User: The target is a MoaD/ThiS family protein from Sphingobacterium.

Target sequence: MKIKVRAFGPLLDVMESEFFVEASDTKALVDVLIQQFPGMADRKIAVAVNGKITNTLVKLQDQDTVALLPPYSGG

Starting nanobody, numbered sequentially: QVQLVETGGGLVQAGGSLRLSCAASGNVYGIVIMGWYRQAPGKQRELVAAISSDGGTDYADSVQGRFTISRDNAKNAVYLQMNSLTPEDTAVYFCNAIALRPSDKRDLDDYWGQGTQVTVSS

Folding the sequences together gives this model.
């Protein structure tokens, strides 16, 4: 699955604002990003798939957009 | 055209308090997260606090317990109460919003204010 990644906030210190990666789900995507950008490993992030914030594993489809957002704790 | 407008900055003595406000002007659709960043001279911009549309919050370690972020969804506004200020809090504070892209809601856009100066004197 070729996934468009959008990075926001503090993540722009360690990665590009837009690029593509291969991943089958949001966990695999985050794991790949940590390997490519080690500075990400100790940062809090929130994840959105196609404009919708998710805190669970989401299977990804080709041409999905995943946004990496500043952290929040849903409580 | 969306603009974020910060107010409430200024000069305060150490130990004092300030309250920053930020409101979106124009039509901002689908705000997902709002937050405050700061940048001191010679330093990188850092996230201070963020709040989601559902009210979830997060804070930088350096401000935890001293700063409180809150929001008013009806006004598309975010606030930062800053207590127990120290000279290390001196910076330009920027409001940020991340919202659905109107032309493609699978994607998001970010918006930034012009910044407001906070100066904490000893």
């Amino acid at each position: 699955m070729k996934i468009k990644v959008r990075a926001f906030g503090p993540l722009l210190d360690v990665m590009e604002s837009e690029f593509f990666v291969e991943a089958s789900d949001t966990k695999a995507l985050v794991d790949v990003l940590i390997q490519q950008f080690p500075g990400m490993a100790d940062r809090k992030i929130a994840v959105a798939v196609n404009g919708k914030i998710t805190n669970t594993l989401v299977k990804l489809q080709d041409q999905d957009t995943v946004a990496l957002l500043p952290p929040y704790s849903g409580g | 055209q969306v603009q974020l407008v910060e107010t409430g900055g200024g000069l305060v003595q150490a130990g004092g308090s300030l309250r920053l406000s930020c409101a979106a002007s124009g039509n901002v659709y689908g705000i997902v997260i709002m937050g405050w960043y700061r940048q001191a001279p010679g330093k990188q911009r850092e996230l201070v606090a963020a709040i989601s549309s559902d009210g979830g919050t997060d804070y930088a370690d350096s401000v935890q317990g001293r700063f409180t972020i809150s929001r008013d969804n009806a006004k598309n506004a975010v606030y930062l109460q800053m207590n127990s200020l120290t000279p290390e809090d001196t910076a330009v504070y920027f409001c940020n919003a991340i919202a659905l892209r109107p032309s493609d809601k699978r994607d998001l856009d970010d918006y930034w204010g012009q910044g407001t100066q906070v100066t904490v004197s000893s």

Every structure and outcome here is computed rather than measured, so any verdict on binding reflects a prediction about the interface.

What does the first step, I33F with I98V and D107E, do?

Advisor: It scores below the starting design, which remains the baseline. In CDR1, F33 trades the target's L69 and Y72 for P70. In CDR3, V98 only grazes the target's L69, where isoleucine lay against F8, L69 and P70. E107 keeps the salt bridges to the target's K4 and R6 and adds a hydrogen bond to T65, so lost hydrophobic packing seems the likelier cost.

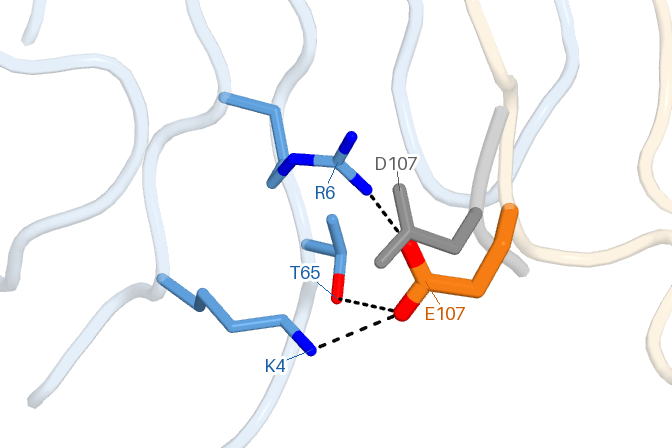
D107E beside the target's K4, R6 and T65, with the old side chain gray, the new one orange and target residues blue. Each close-up shows one of several predicted models, with close polar atoms joined by dashes; some don't hold up in repeat predictions, and the text doesn't count them.

User: What about A50Y, R106H and L108D?

Advisor: This scores far below the baseline, and the complex cannot be placed reliably. Originally, A50 in CDR2 brushes the target's P71, R106 pairs its backbone with the target's G51, and L108 covers the target's F8, A67 and L69. Putting a charge on that hydrophobic patch is plausibly costly, but the three mutations are not separated.

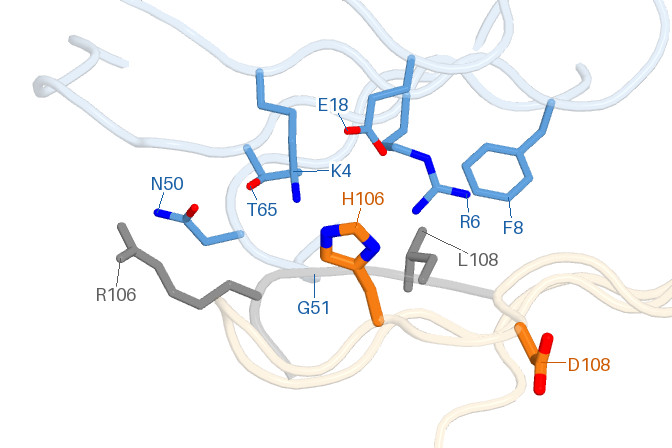
R106H and L108D laid onto the earlier pose, with the target's K4, R6, F8, E18, N50, G51 and T65.

User: And I33L, S52A and D58L?

Advisor: They score about level with the baseline and are not kept. L33 shifts to the target's P70, while A52 in CDR2 still meets Y72. L58 gives up a salt bridge to the target's K44 and lies along P70, P71 and Y72. The framework's Y37 and L47 each lose a target proline, so gains and losses may cancel.

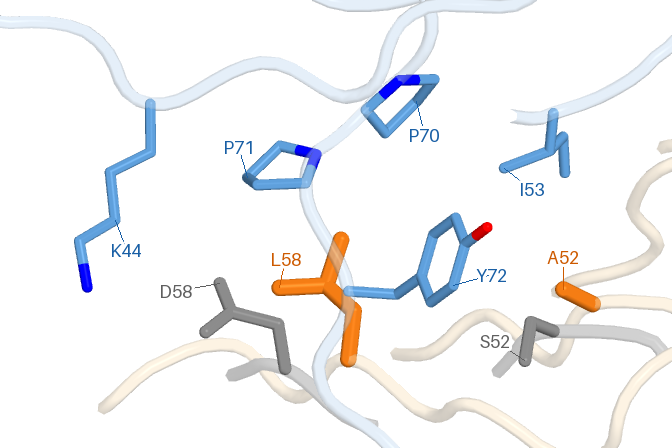
D58L and S52A with the target's K44, I53, P70, P71 and Y72.

User: What does I98V do alone?

Advisor: The design falls below the baseline. One carbon shorter, valine keeps the target's F8 but loses L69 and P70, and the binder's I33 also leaves L69. Valine is probably too small to fill this hydrophobic site well.

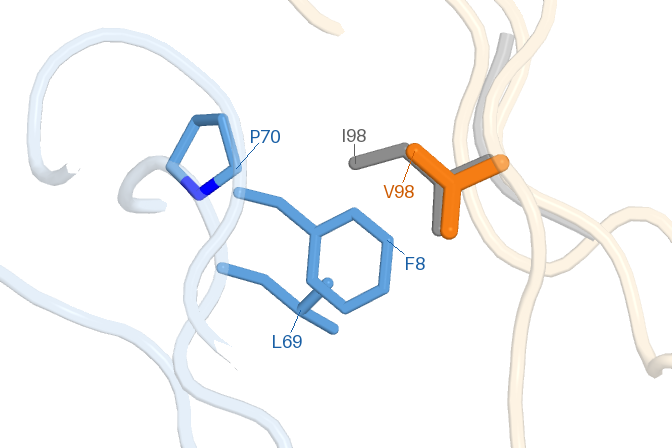
I98V with the target's F8, L69 and P70.

User: How does Y59L fare?

Advisor: It scores much like the baseline, which stands. This CDR2 tyrosine only skims the target's K44, and leucine makes no lasting contact, so little seems to depend on it.

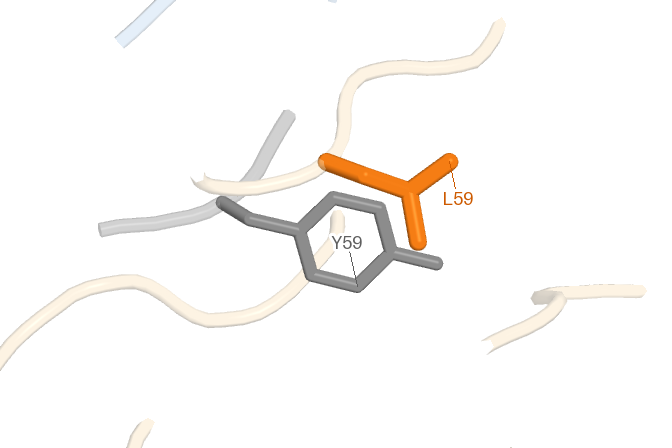
Y59L, with no target residue close enough to draw.

User: What happens with S52V and L108V?

Advisor: The pair scores below the baseline and leaves the binding mode uncertain. The binder's S52 rests against the target's Y72, and L108 spans F8, A67 and L69. A shorter side chain at 108 may underfill that patch, though S52V could also contribute.

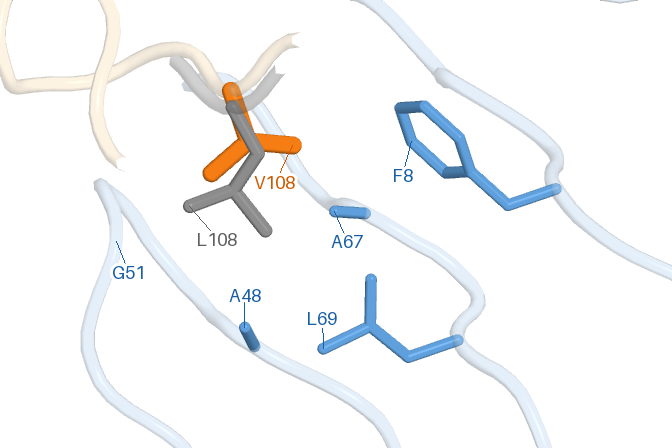
L108V with the target's F8, A48, G51, A67 and L69.

User: And R106V with D110T?

Advisor: These land far below the baseline, with no trustworthy model of the complex. In the baseline's CDR3, R106 lies against the target's N50 and bonds backbone to backbone with G51, while D110 touches F8. Two beta-branched residues might reshape the loop, but that is conjecture.

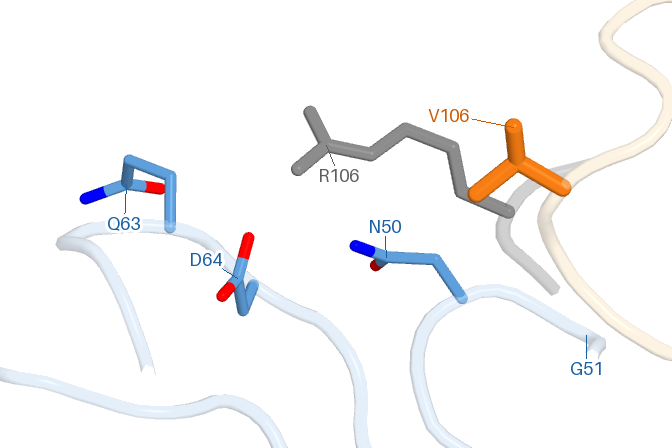
R106V with the target's N50, G51, Q63 and D64.

User: What does D58G do?

Advisor: It scores above the baseline and replaces it. The aspartate formed a salt bridge with the target's K44 and pressed against P71 and Y72, whereas glycine just brushes P71, Y72 and S73. The binder's Y37 also loses the target's P10, and L108 loses L69. The contacts do not explain the gain, though removing the side chain may let the target's tail settle more comfortably against CDR2.

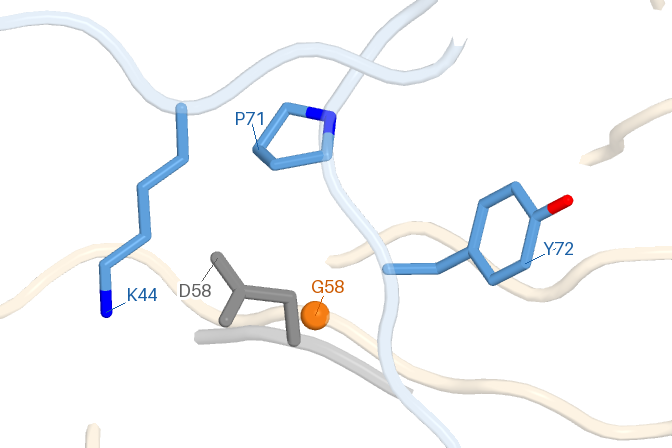
D58G with the target's K44, P71 and Y72.

User: What about D107I and D110R?

Advisor: The result is far below the new baseline, and no dependable pose emerges. D107I removes the acid that pairs with the target's K4 and R6, and D110R reverses a charge beside the target's F8. Together they make CDR3 more positive near a basic strand, a likely mismatch.

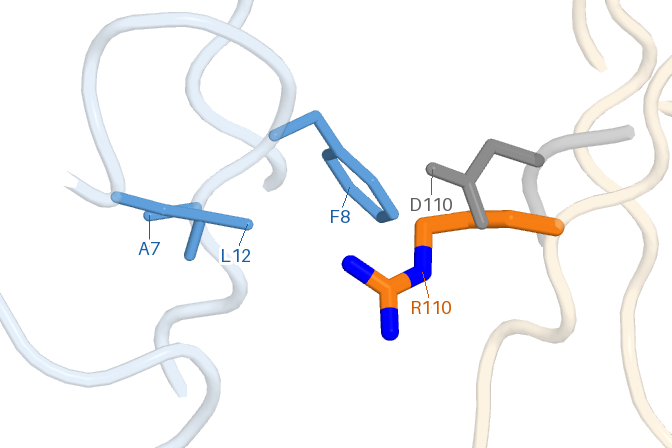
D110R with the target's A7, F8 and L12.

User: And D54A, G58L and I98V together?

Advisor: They score far below the baseline. A54 in CDR2 loses a faint contact with the target's Y72, L58 restores bulk against P70, P71 and Y72, and V98 holds only F8. The binder's V32 also leaves the target's I53. Since this undoes the helpful glycine and repeats a harmful valine, both are suspects.

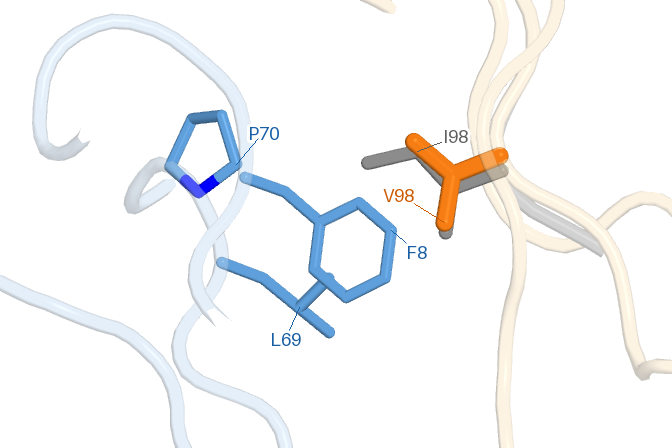
I98V with the target's F8, L69 and P70.

User: How does D107Y do?

Advisor: It comes in below the baseline. Tyrosine rests against the target's K4 and T65 but cannot form the aspartate's salt bridges to K4 and R6. The binder's D109 and D110 pair with R6 instead, and L108 slips off the target's A67. An acid at 107 appears to hold the loop in a way its neighbors cannot fully replace.

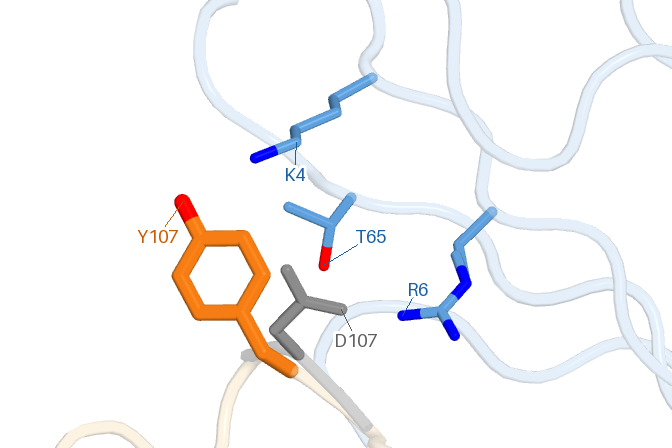
D107Y with the target's K4, R6 and T65.

User: What do S52T and D54G give?

Advisor: A design that scores above the baseline, so both carry forward. With its extra methyl group, T52 keeps the target's Y72 and also reaches I53. G54 gives up only a marginal contact with Y72. The added packing is a reasonable explanation, although glycine could also ease the CDR2 turn.

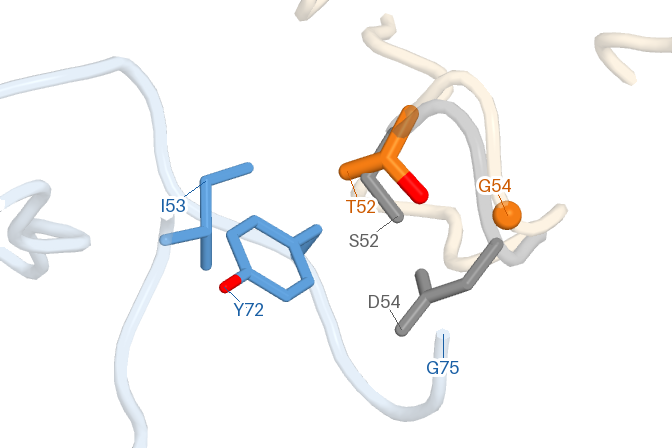
S52T and D54G with the target's I53, Y72 and G75.

User: And K105Y with D110E?

Advisor: This step scores far below the baseline. In CDR3, Y105 skims the target's N50 and G51 just as lysine did, and E110 touches F8 as aspartate did. The visible loss is a salt bridge that the baseline makes between the binder's R106 and the target's D64. That may matter, but the contacts do not show which mutation is responsible.

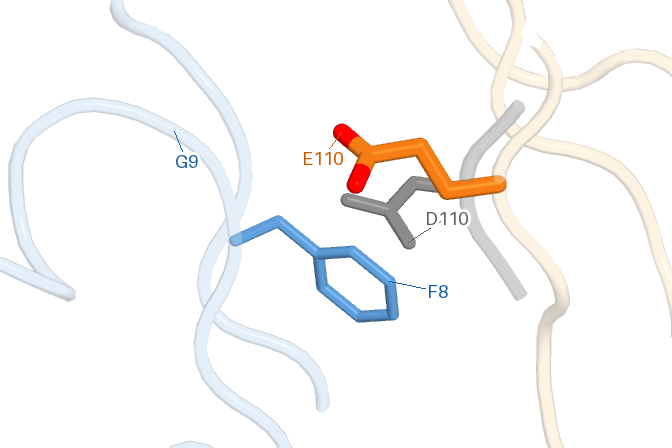
D110E with the target's F8 and G9.

User: What about I98L, L100V and D110E?

Advisor: They score far above the baseline, and all three are kept. E110 stays on the target's F8 and now hydrogen bonds to the backbone of G9, plausibly through its longer reach. L98 retains only the target's F8, and V100 draws back from G51. In CDR2, A50 meets the target's P70 and T52 bonds to the backbone of G75, while a few contacts elsewhere disappear.

The interface seems to resettle, and no single mutation can take the credit. D110E evidently depends on its companions. And since L98 loses L69 and P70 just as valine did, side-chain shape may matter more than those particular contacts.

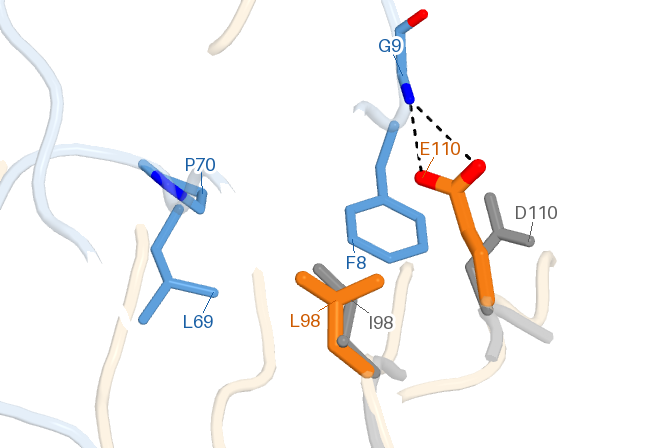
I98L and D110E with the target's F8, G9, L69 and P70.

User: What happens with G58T and L98V?

Advisor: The design drops far below the baseline. T58 presses against the target's P71 and Y72, and V98 touches L69 as well as F8. However, the binder's L47 loses the target's P71, A50 loses P70, and T52 loses its bond to G75. A side chain at 58 may displace the target's tail, though valine at 98 is already a known liability.

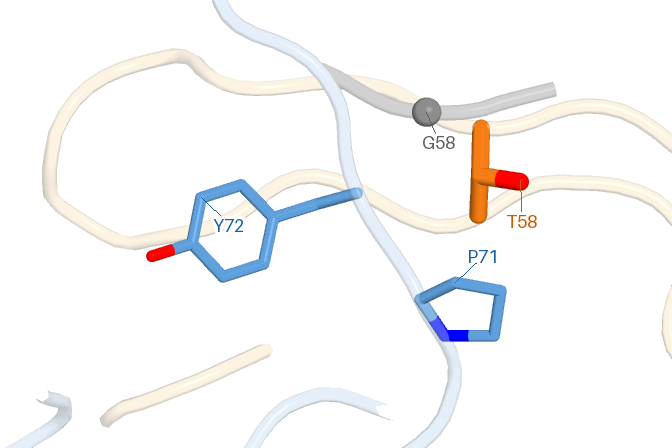
G58T with the target's P71 and Y72.

User: And L108Q?

Advisor: It scores far below the baseline, with no reliable placement on the target. The leucine sits against the target's A67 while its backbone bonds to R6. Glutamine could in principle keep that bond, so the likely problem is a polar amide on a hydrophobic surface.

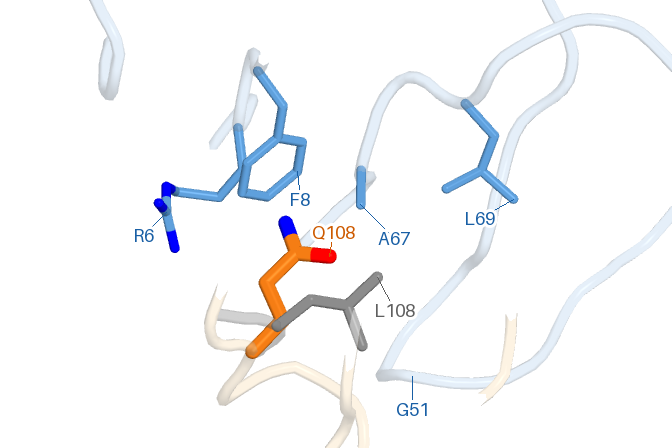
L108Q laid onto the earlier pose, with the target's R6, F8, G51, A67 and L69.

User: What does K105N do?

Advisor: It scores about even with the baseline and is not adopted. Asparagine, like lysine, only grazes the target's N50 and G51. The binder's R106 gains a hydrogen bond to N50 without evident benefit, and the charge at 105 seems dispensable.

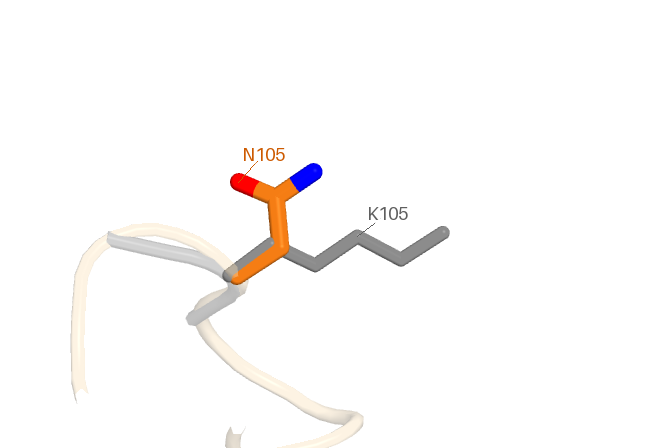
K105N, with no target residue near enough to draw.

User: Which design is best overall?

Advisor: The one carrying S52T, D54G, D58G, I98L, L100V and D110E, which scores far above the start and has a confidently predicted interface.

Final sequence: QVQLVETGGGLVQAGGSLRLSCAASGNVYGIVIMGWYRQAPGKQRELVAAITSGGGTGYADSVQGRFTISRDNAKNAVYLQMNSLTPEDTAVYFCNALAVRPSDKRDLDEYWGQGTQVTVSS

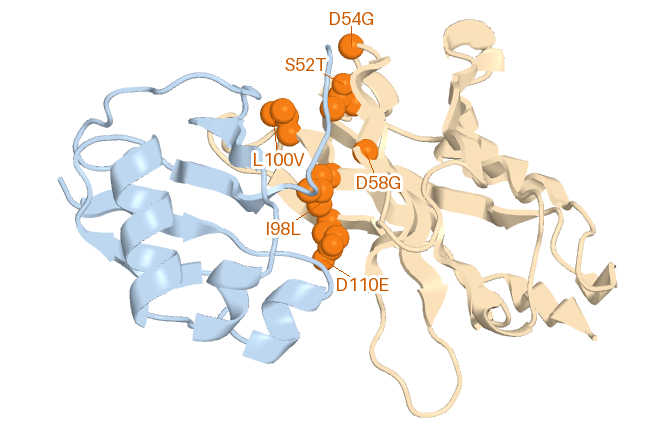
The final complex, with the target pale blue, the binder pale orange and side chains that differ from the start as orange spheres.

User: What does this target want from a binder?

Advisor: The predictions favor a CDR3 with an acid at 107 facing the target's K4 and R6, and leucine at 108 against A67. They also favor keeping R106, which links to the target's N50, G51, Q63 and D64, although it is never changed alone. Around the target's F8 and G9, the best arrangement is L98 and E110, in combination with V100.

Along the target's tail, from P70 to G75, the predictions favor small CDR2 residues: A50, T52, and glycine at 58, with the backbone of T57 pairing to S73. The binder's V32, I33, Y37, L47 and W112 supply the surrounding hydrophobic contacts, while 59 and 105 each tolerate a conservative loss of bulk.

The predictions argue against valine at 98, a polar or charged residue at 108, removing the acid at 107, and putting a side chain back at 58.